Researcher: The target is a thermonuclease family protein from Alphaproteobacteria: MTCIVDGDTFWLDGQKVRVADINTPEISRPRCALEKAKGDKATARMMQLLNQGPFELARNGRDEDRHGRKLRIVMRGGQSLGDTLIQEGLAEPWIGRRKNWC

The starting antibody Fv, numbered sequentially along each chain, is: VH: QVQLVQSGSELKKPGASVKVSCKASEYTFTDLIINWVKQAPGQGFEWMGWILGDTGKPTYAQGFTGRFVFSLDTSVSTAYLQISSLKAEDTATYYCANETTLYLDYWGQGTTVTVSS VL: DVVMTQTPPSLPVNPGEPASISCRSSQSLLLLNENNLLHWYLQKPGQSPQLLIYKASNRASGVPDRFSGSGSGTDFTLKISWVEAEDVGVYFCSQSLSLPPTFGGGTKLEIK

Modelled complex:
Amino acid sequence: MTCIVDGDTFWLDGQKVRVADINTPEISRPRCALEKAKGDKATARMMQLLNQGPFELARNGRDEDRHGRKLRIVMRGGQSLGDTLIQEGLAEPWIGRRKNWC
Amino acid sequence: QVQLVQSGSELKKPGASVKVSCKASEYTFTDLIINWVKQAPGQGFEWMGWILGDTGKPTYAQGFTGRFVFSLDTSVSTAYLQISSLKAEDTATYYCANETTLYLDYWGQGTTVTVSS
Amino acid sequence: DVVMTQTPPSLPVNPGEPASISCRSSQSLLLLNENNLLHWYLQKPGQSPQLLIYKASNRASGVPDRFSGSGSGTDFTLKISWVEAEDVGVYFCSQSLSLPPTFGGGTKLEIK
Repeated sequence: MTCIVDGDTFWLDGQKVRVADINTPEISRPRCALEKAKGDKATARMMQLLNQGPFELARNGRDEDRHGRKLRIVMRGGQSLGDTLIQEGLAEPWIGRRKNWC
Repeated sequence: QVQLVQSGSELKKPGASVKVSCKASEYTFTDLIINWVKQAPGQGFEWMGWILGDTGKPTYAQGFTGRFVFSLDTSVSTAYLQISSLKAEDTATYYCANETTLYLDYWGQGTTVTVSS
Repeated sequence: DVVMTQTPPSLPVNPGEPASISCRSSQSLLLLNENNLLHWYLQKPGQSPQLLIYKASNRASGVPDRFSGSGSGTDFTLKISWVEAEDVGVYFCSQSLSLPPTFGGGTKLEIK
């Protein structure tokens, strides 16, 4: 069972998954109105993408982060779903640090 | 509150171009997500896409990836819709609308583009 | 694409009477935290659309309390507890969960 948390985090069968190749804006504690707006769009969009059909979870280095979330790239037909969000301006590539969305 | 004021209606011949403007009030322009929506005469609404106010990055609906260009001029808080190679089927009223948390809260008054020989 | 089906397409009412408009989506519109991404707009004659209800049940600023929205998942209702002459126009539901956002076919509300 897949339950969205935000644009880069979801639950899959009781496991919390962090989408490892991207960073999306915060929706629960946003720093500004724009971060909330983009975060909400990224959340809805990731949910749509996950629901469009089967996907695969690929490891990208470490299996888990320090919070116990599974670190995965979400793939479909050889394409990252995270890259789709980047193309739409709703995510940025993960470079090891949080982005300031304000 | 965001207010969006669009440019005046236009009468064009097939093959011409048109550029519709959408000026946002106040200094909140870079916080806006401006959507463009088409309403053909006597028809419902068809979403054309959006442009992000902070980056100018557009996203186009499938049927609007060719002759349609969204752009911004942040210095005058204005979004633009340009339609090139106008066809009769482009006859419609075009709206800009601000998006807040996944709904369109404020709409411009609309710009009617009429394409006729 | 998510298909939005409105009923009725035309709704003649007498002033002071209640009105009810139904909107059904081909997919659930429920997102995180029970947010139903279903919205209602009114296009008065010769005017641009105005937002009435967002996220199924929240009235937009300045909208009279005689307007209310309800429903969840795939079935939604807009109610007007008493119709006034200024309420004439075409009512549209819209979903914003899935790209492309889509609109219902409209319900034309008329005074008898």

Modeller: Every structure and outcome here reflects a prediction of the interface, not a laboratory measurement.

Researcher: Is serine in place of VH Thr101 favourable for binding?

Modeller: No, it is predicted to be strongly unfavourable. Threonine only grazes target Lys36 and Asp40, yet the mutant cannot be placed reliably. Such slight contacts don't explain the loss.

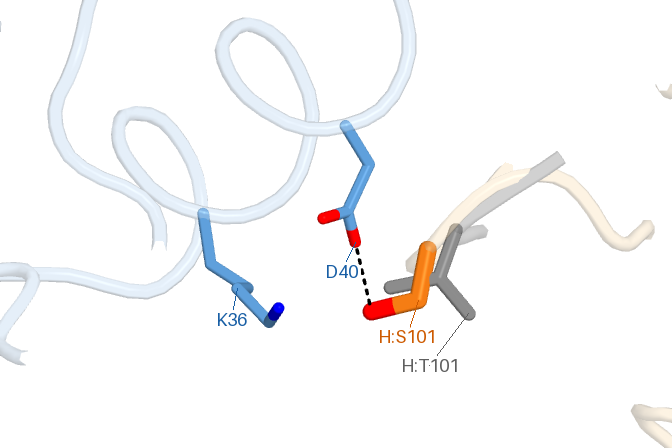
Serine in place of VH Thr101 near target Lys36 and Asp40, with the old side chain gray, the new orange and target residues blue. The close-ups each come from a single predicted structure, whose polar contacts are dashed; only those that persist from model to model count as bonds in the text.

Researcher: Do valine in place of VL Leu30 and isoleucine in place of VL Leu99 strengthen binding?

Modeller: Yes, predicted binding is much stronger, and this mutant becomes the parent. VL position 30 still brushes target Met47, while VL position 99 keeps its packing against target Arg45 and its backbone hydrogen bond to Gln48. VL Leu32 and Leu97 gain packing against target Thr43 and Met47, respectively. The loops may settle better on the helix, though neither substitution can take sole credit.

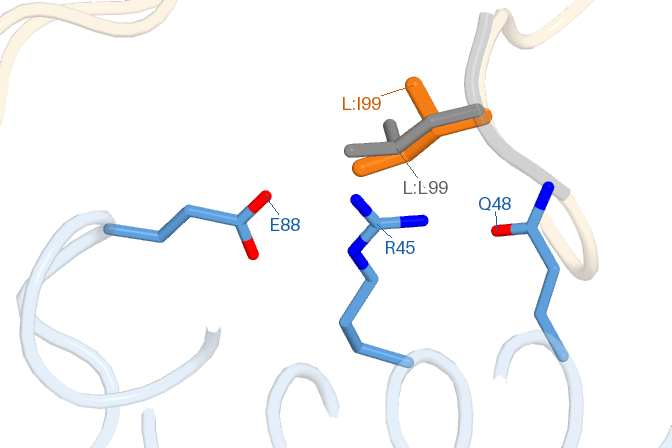
Isoleucine in place of VL Leu99, with target Arg45, Gln48 and Glu88.

Researcher: Do proline in place of VH Thr101 and valine in place of VH Leu102 help or hurt?

Modeller: They hurt predicted binding badly. The threonine skims the target and the leucine rests against target Asp40, Lys41 and Ala44, whereas the mutant has no dependable pose. Proline may distort the loop, or valine may fall short.

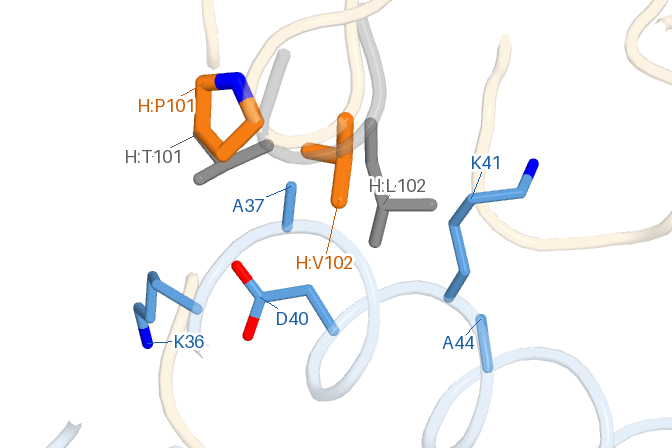
Proline and valine in place of VH Thr101 and Leu102, overlaid on the parent's pose near target Asp40, Lys41 and Ala44.

Researcher: Do tryptophan in place of VH Thr101 and valine in place of VL Leu32 make the binder stickier?

Modeller: No, it is modelled as far less sticky, with its placement uncertain. Tryptophan could crowd the helix that threonine grazes, and valine could lose leucine's reach to target Ile4, Val5 and Thr43.

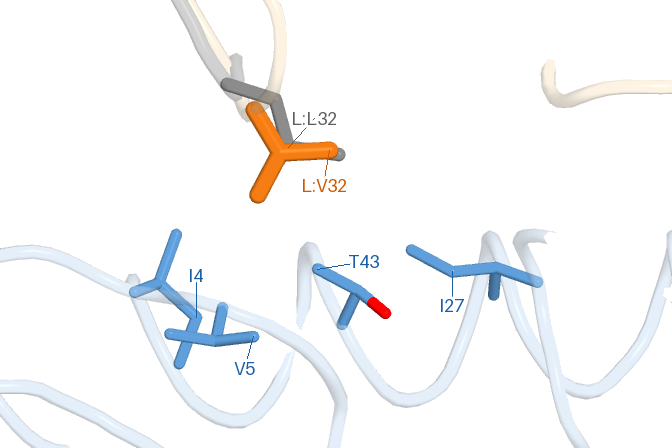
Valine in place of VL Leu32, with target Ile4, Val5, Ile27 and Thr43.

Researcher: On the current parent, does serine in place of VH Thr101 compromise recognition?

Modeller: No, predicted recognition is about the same. A hydrogen bond to target Asp40 replaces threonine's glancing contacts without a clear gain, so threonine stays. The same substitution fares badly in the starting design, which suggests that tolerance depends on the rest of the interface.

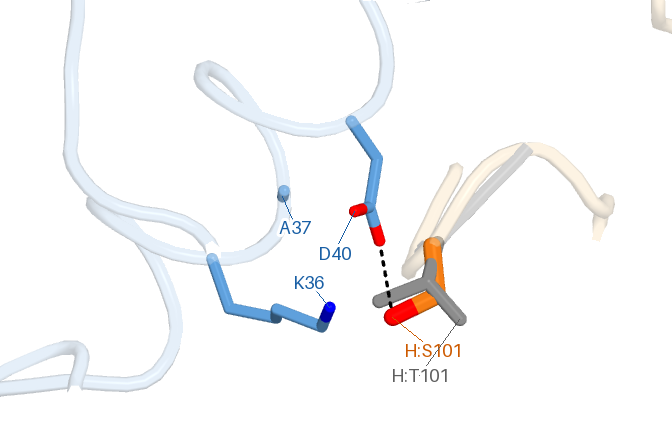
Serine in place of VH Thr101, with target Lys36, Ala37 and Asp40.

Researcher: Is glutamate in place of VH Leu102 favourable?

Modeller: No, it is computed to be very unfavourable. Leucine's packing gives way to an unresolved pose, plausibly because glutamate removes hydrophobic surface and brings negative charge beside target Asp40.

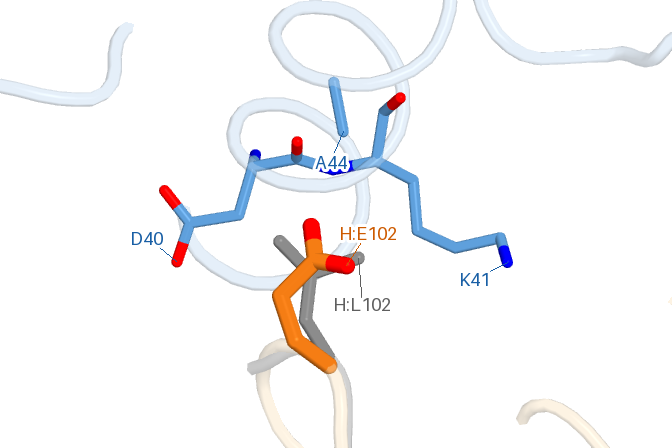
Glutamate in place of VH Leu102, overlaid on the parent's pose with target Asp40, Lys41 and Ala44.

Researcher: Does glutamine in place of VH Trp50 strengthen binding?

Modeller: No, predicted binding stays about level. Packing against target Lys41 becomes a hydrogen bond, while VH Leu102 loses its packing with target Ala44, and VL Ile99 with target Arg45. Gain and losses may cancel, and the parent stands.

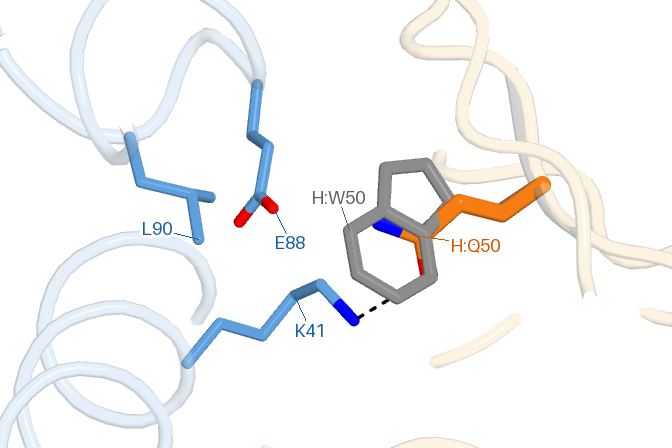
Glutamine in place of VH Trp50, with target Lys41, Glu88 and Leu90.

Researcher: Do tryptophan in place of VL Val30 and glutamate in place of VL Ser98 help or hurt?

Modeller: They hurt modelled binding severely. In the parent, valine brushes target Met47 and serine lies against target Gln48, but the mutant finds no convincing pose. Added bulk, added charge or both could be responsible.

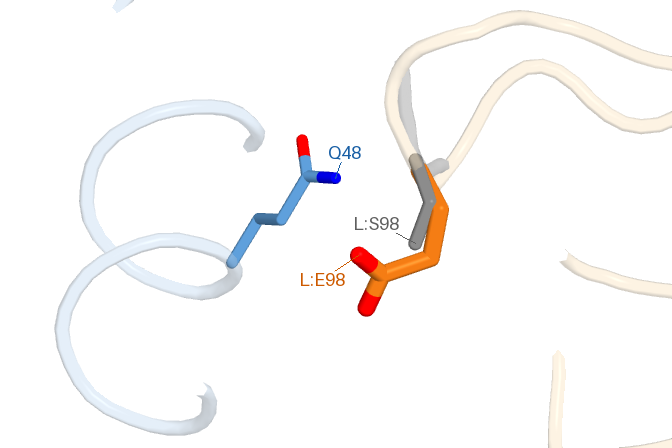
Glutamate in place of VL Ser98, overlaid on the parent's pose with target Gln48.

Researcher: Does valine in place of VH Leu102, on its own, make the binder stickier?

Modeller: No, it is predicted to be much less sticky, and cannot be placed with confidence. Hydrophobicity alone seems insufficient: the shorter, beta-branched valine probably cannot reproduce leucine's fit against target Asp40, Lys41 and Ala44.

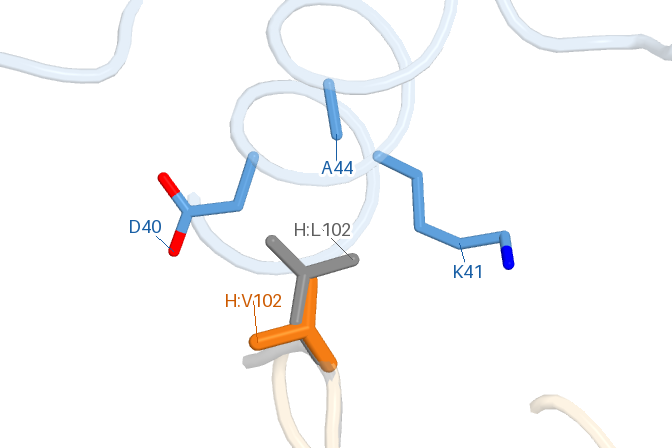
Valine in place of VH Leu102, overlaid on the parent's pose with target Asp40, Lys41 and Ala44.

Researcher: Do isoleucine in place of VH Thr55 and aspartate in place of VH Leu102 compromise recognition?

Modeller: Yes, predicted recognition suffers greatly, and no reliable pose emerges. The threonine hardly meets target Lys38. Trading leucine's packing for an acid beside target Asp40 echoes the glutamate mutant, though isoleucine may contribute too.

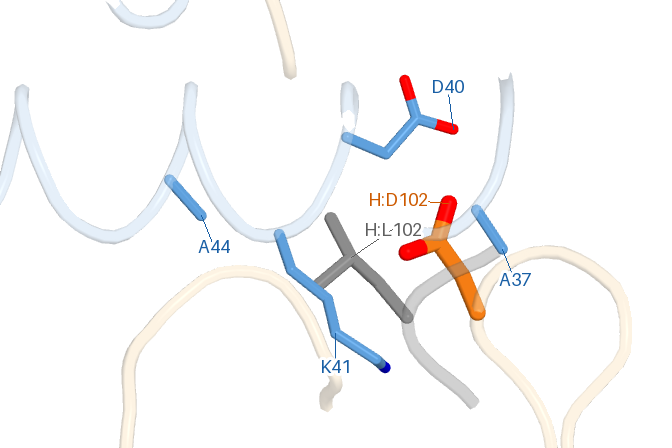
Aspartate in place of VH Leu102, with target Ala37, Asp40, Lys41 and Ala44.

Researcher: Is glutamate in place of VH Trp50 favourable?

Modeller: It is predicted to be roughly neutral, so tryptophan stays. A salt bridge replaces the packing against target Lys41, and VH Leu102 stops packing against target Ala44. Lysine offers both a hydrocarbon stem and a charged tip, which may explain why tryptophan, glutamine and glutamate all serve.

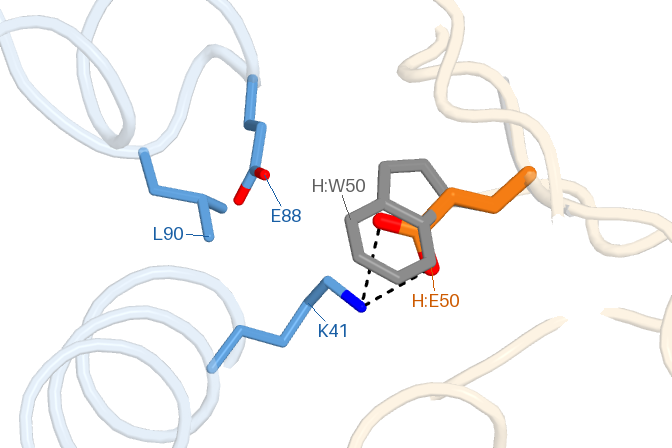
Glutamate in place of VH Trp50, with target Lys41, Glu88 and Leu90.

Researcher: Do serine in place of VH Thr100 and glycine in place of VL Ile99 strengthen binding?

Modeller: No, computed binding gets much weaker. Serine grazes target Ala37, where threonine has no steady contact. Glycine keeps the backbone hydrogen bond to target Gln48 but loses the packing against Arg45, and VL Leu31 no longer rests on target Ala44. The missing side chain is a plausible cause, though it isn't tested alone.

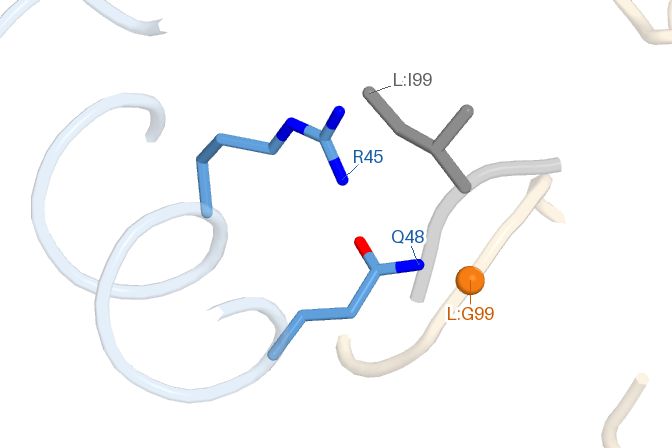
Glycine in place of VL Ile99, with target Arg45 and Gln48.

Researcher: Do phenylalanine in place of VH Leu102 and alanine in place of VL Leu97 help or hurt?

Modeller: They hurt predicted binding heavily, leaving the pose uncertain. The ring may not fit leucine's spot by target Asp40 and Lys41, and alanine probably cannot reach target Met47 as VL Leu97 does.

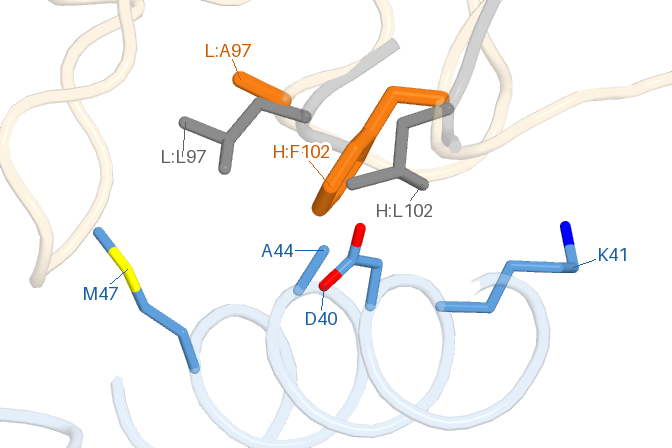
Phenylalanine in place of VH Leu102 and alanine in place of VL Leu97, overlaid on the parent's pose with target Asp40, Lys41, Ala44 and Met47.

Researcher: Do isoleucine in place of VL Leu31 and asparagine in place of VL Ser98 make the binder stickier?

Modeller: No, it is expected to be far less sticky. The leucine covers target Thr43, Ala44 and Met47, and the serine meets Gln48, but the mutant has no trustworthy placement. Branching nearer the backbone might spoil the fit at VL position 31, although this pair alone cannot assign blame.

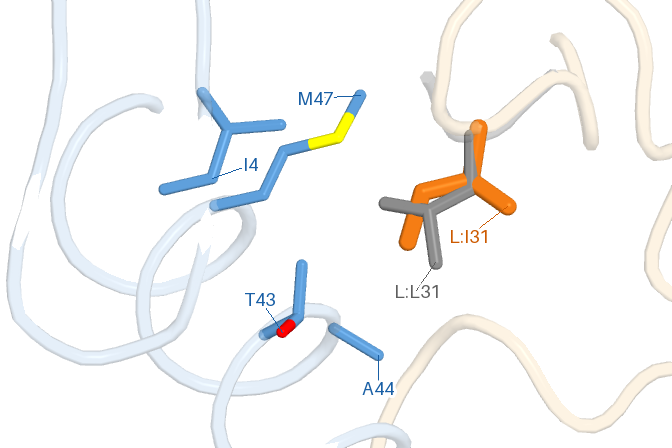
Isoleucine in place of VL Leu31, with target Ile4, Thr43, Ala44 and Met47.

Researcher: Does proline in place of VH Glu99 compromise recognition?

Modeller: Yes, modelled recognition is severely compromised, with no settled pose. Glutamate both lies against target Lys41 and forms a salt bridge with it. Proline removes that charge and may also bend the loop.

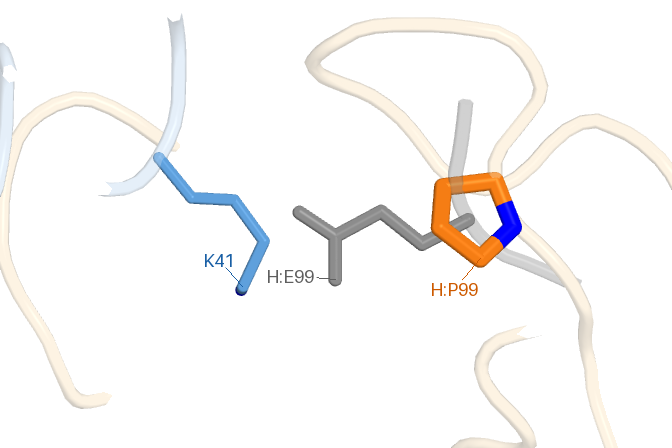
Proline in place of VH Glu99, overlaid on the parent's pose with target Lys41.

Researcher: Is phenylalanine in place of VH Leu52 favourable?

Modeller: Yes, it is predicted to be favourable, and this mutant becomes the parent. The ring keeps leucine's contact with target Gly89 and also reaches Lys38, so it may help by spanning loop and helix. VH Lys57 gains packing against target Gln87 and Gly89, while VH Ile33 and Leu102 lose theirs against target Lys41 and Ala44, respectively.

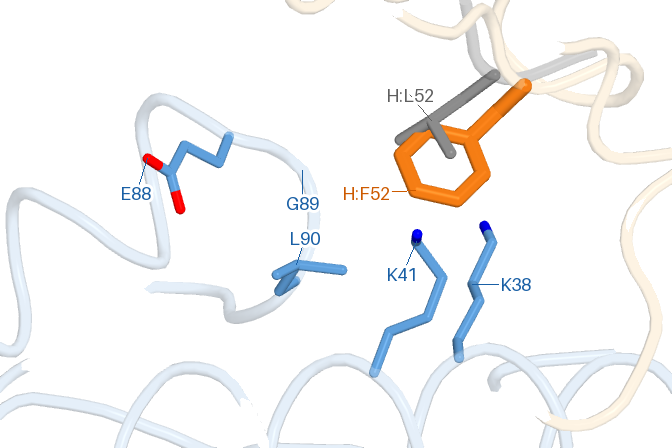
Phenylalanine in place of VH Leu52, with target Lys38, Lys41 and Gly89.

Researcher: Do phenylalanine in place of VL Leu31 and asparagine in place of VL Ser98 strengthen binding?

Modeller: Yes, predicted binding is stronger, and both are kept. Phenylalanine covers the same target Thr43, Ala44 and Met47, asparagine still meets target Gln48, and VL Leu32 loses its packing with target Val5, so the contacts don't explain the gain. The ring may cover the helix more fully, but neither substitution is isolated. Asparagine's presence here does point to isoleucine as the likelier problem in the earlier pairing.

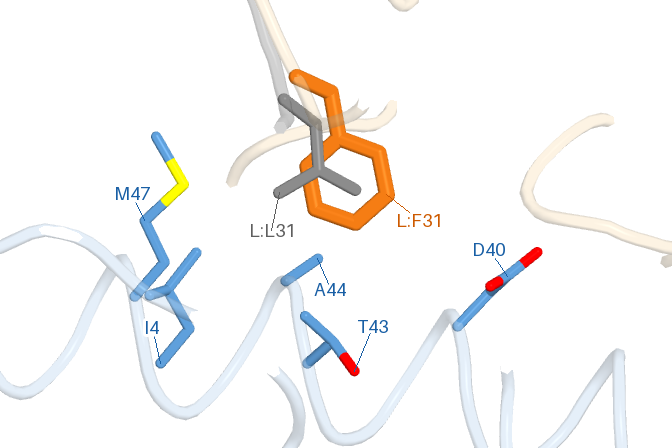
Phenylalanine in place of VL Leu31, with target Thr43, Ala44 and Met47.

Researcher: Which design is best overall?

Modeller: This last mutant, predicted to be far better than the start and to have a confident interface. It carries VH Phe52 with VL Val30, Phe31, Asn98 and Ile99: VH: QVQLVQSGSELKKPGASVKVSCKASEYTFTDLIINWVKQAPGQGFEWMGWIFGDTGKPTYAQGFTGRFVFSLDTSVSTAYLQISSLKAEDTATYYCANETTLYLDYWGQGTTVTVSS VL: DVVMTQTPPSLPVNPGEPASISCRSSQSLVFLNENNLLHWYLQKPGQSPQLLIYKASNRASGVPDRFSGSGSGTDFTLKISWVEAEDVGVYFCSQSLNIPPTFGGGTKLEIK

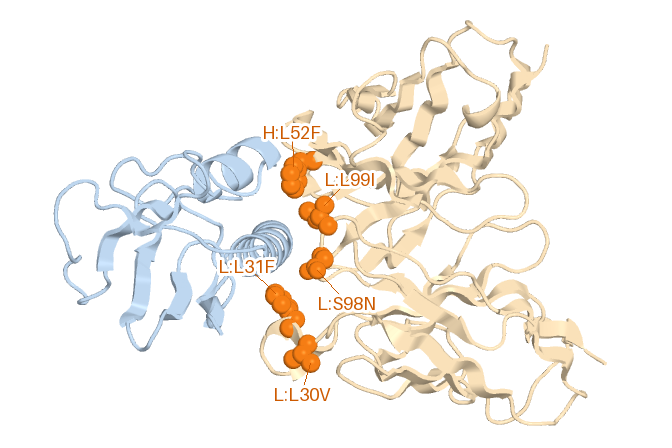
The final complex, with the target pale blue, the binder pale orange and side chains that differ from the start as orange spheres.

Researcher: What does this target want from a binder?

Modeller: The predictions favour well-fitted hydrophobic side chains along the target helix from Leu34 to Gln48, with acids for its lysines. VH Asp54 pairs with target Lys38, and VH Glu99 with target Lys41. Leucine is preferred at VH position 102 and phenylalanine at VH position 52, while VH position 50 accepts an aromatic, amide or acidic partner for target Lys41. VL Phe31, Leu32 and Leu97 cover target Ile4, Thr43, Ala44 and Met47, and VL Asn98 and Ile99 together engage target Arg45 and Gln48.

The predictions disfavour valine or an acid at VH position 102 and proline at VH position 99. Less certainly, because these substitutions come in pairs, they argue against shrinking VL positions 32, 97 and 99, isoleucine at VL position 31, and proline or tryptophan at VH position 101. A new hydrogen bond or salt bridge need not improve predicted binding, especially when it costs packing.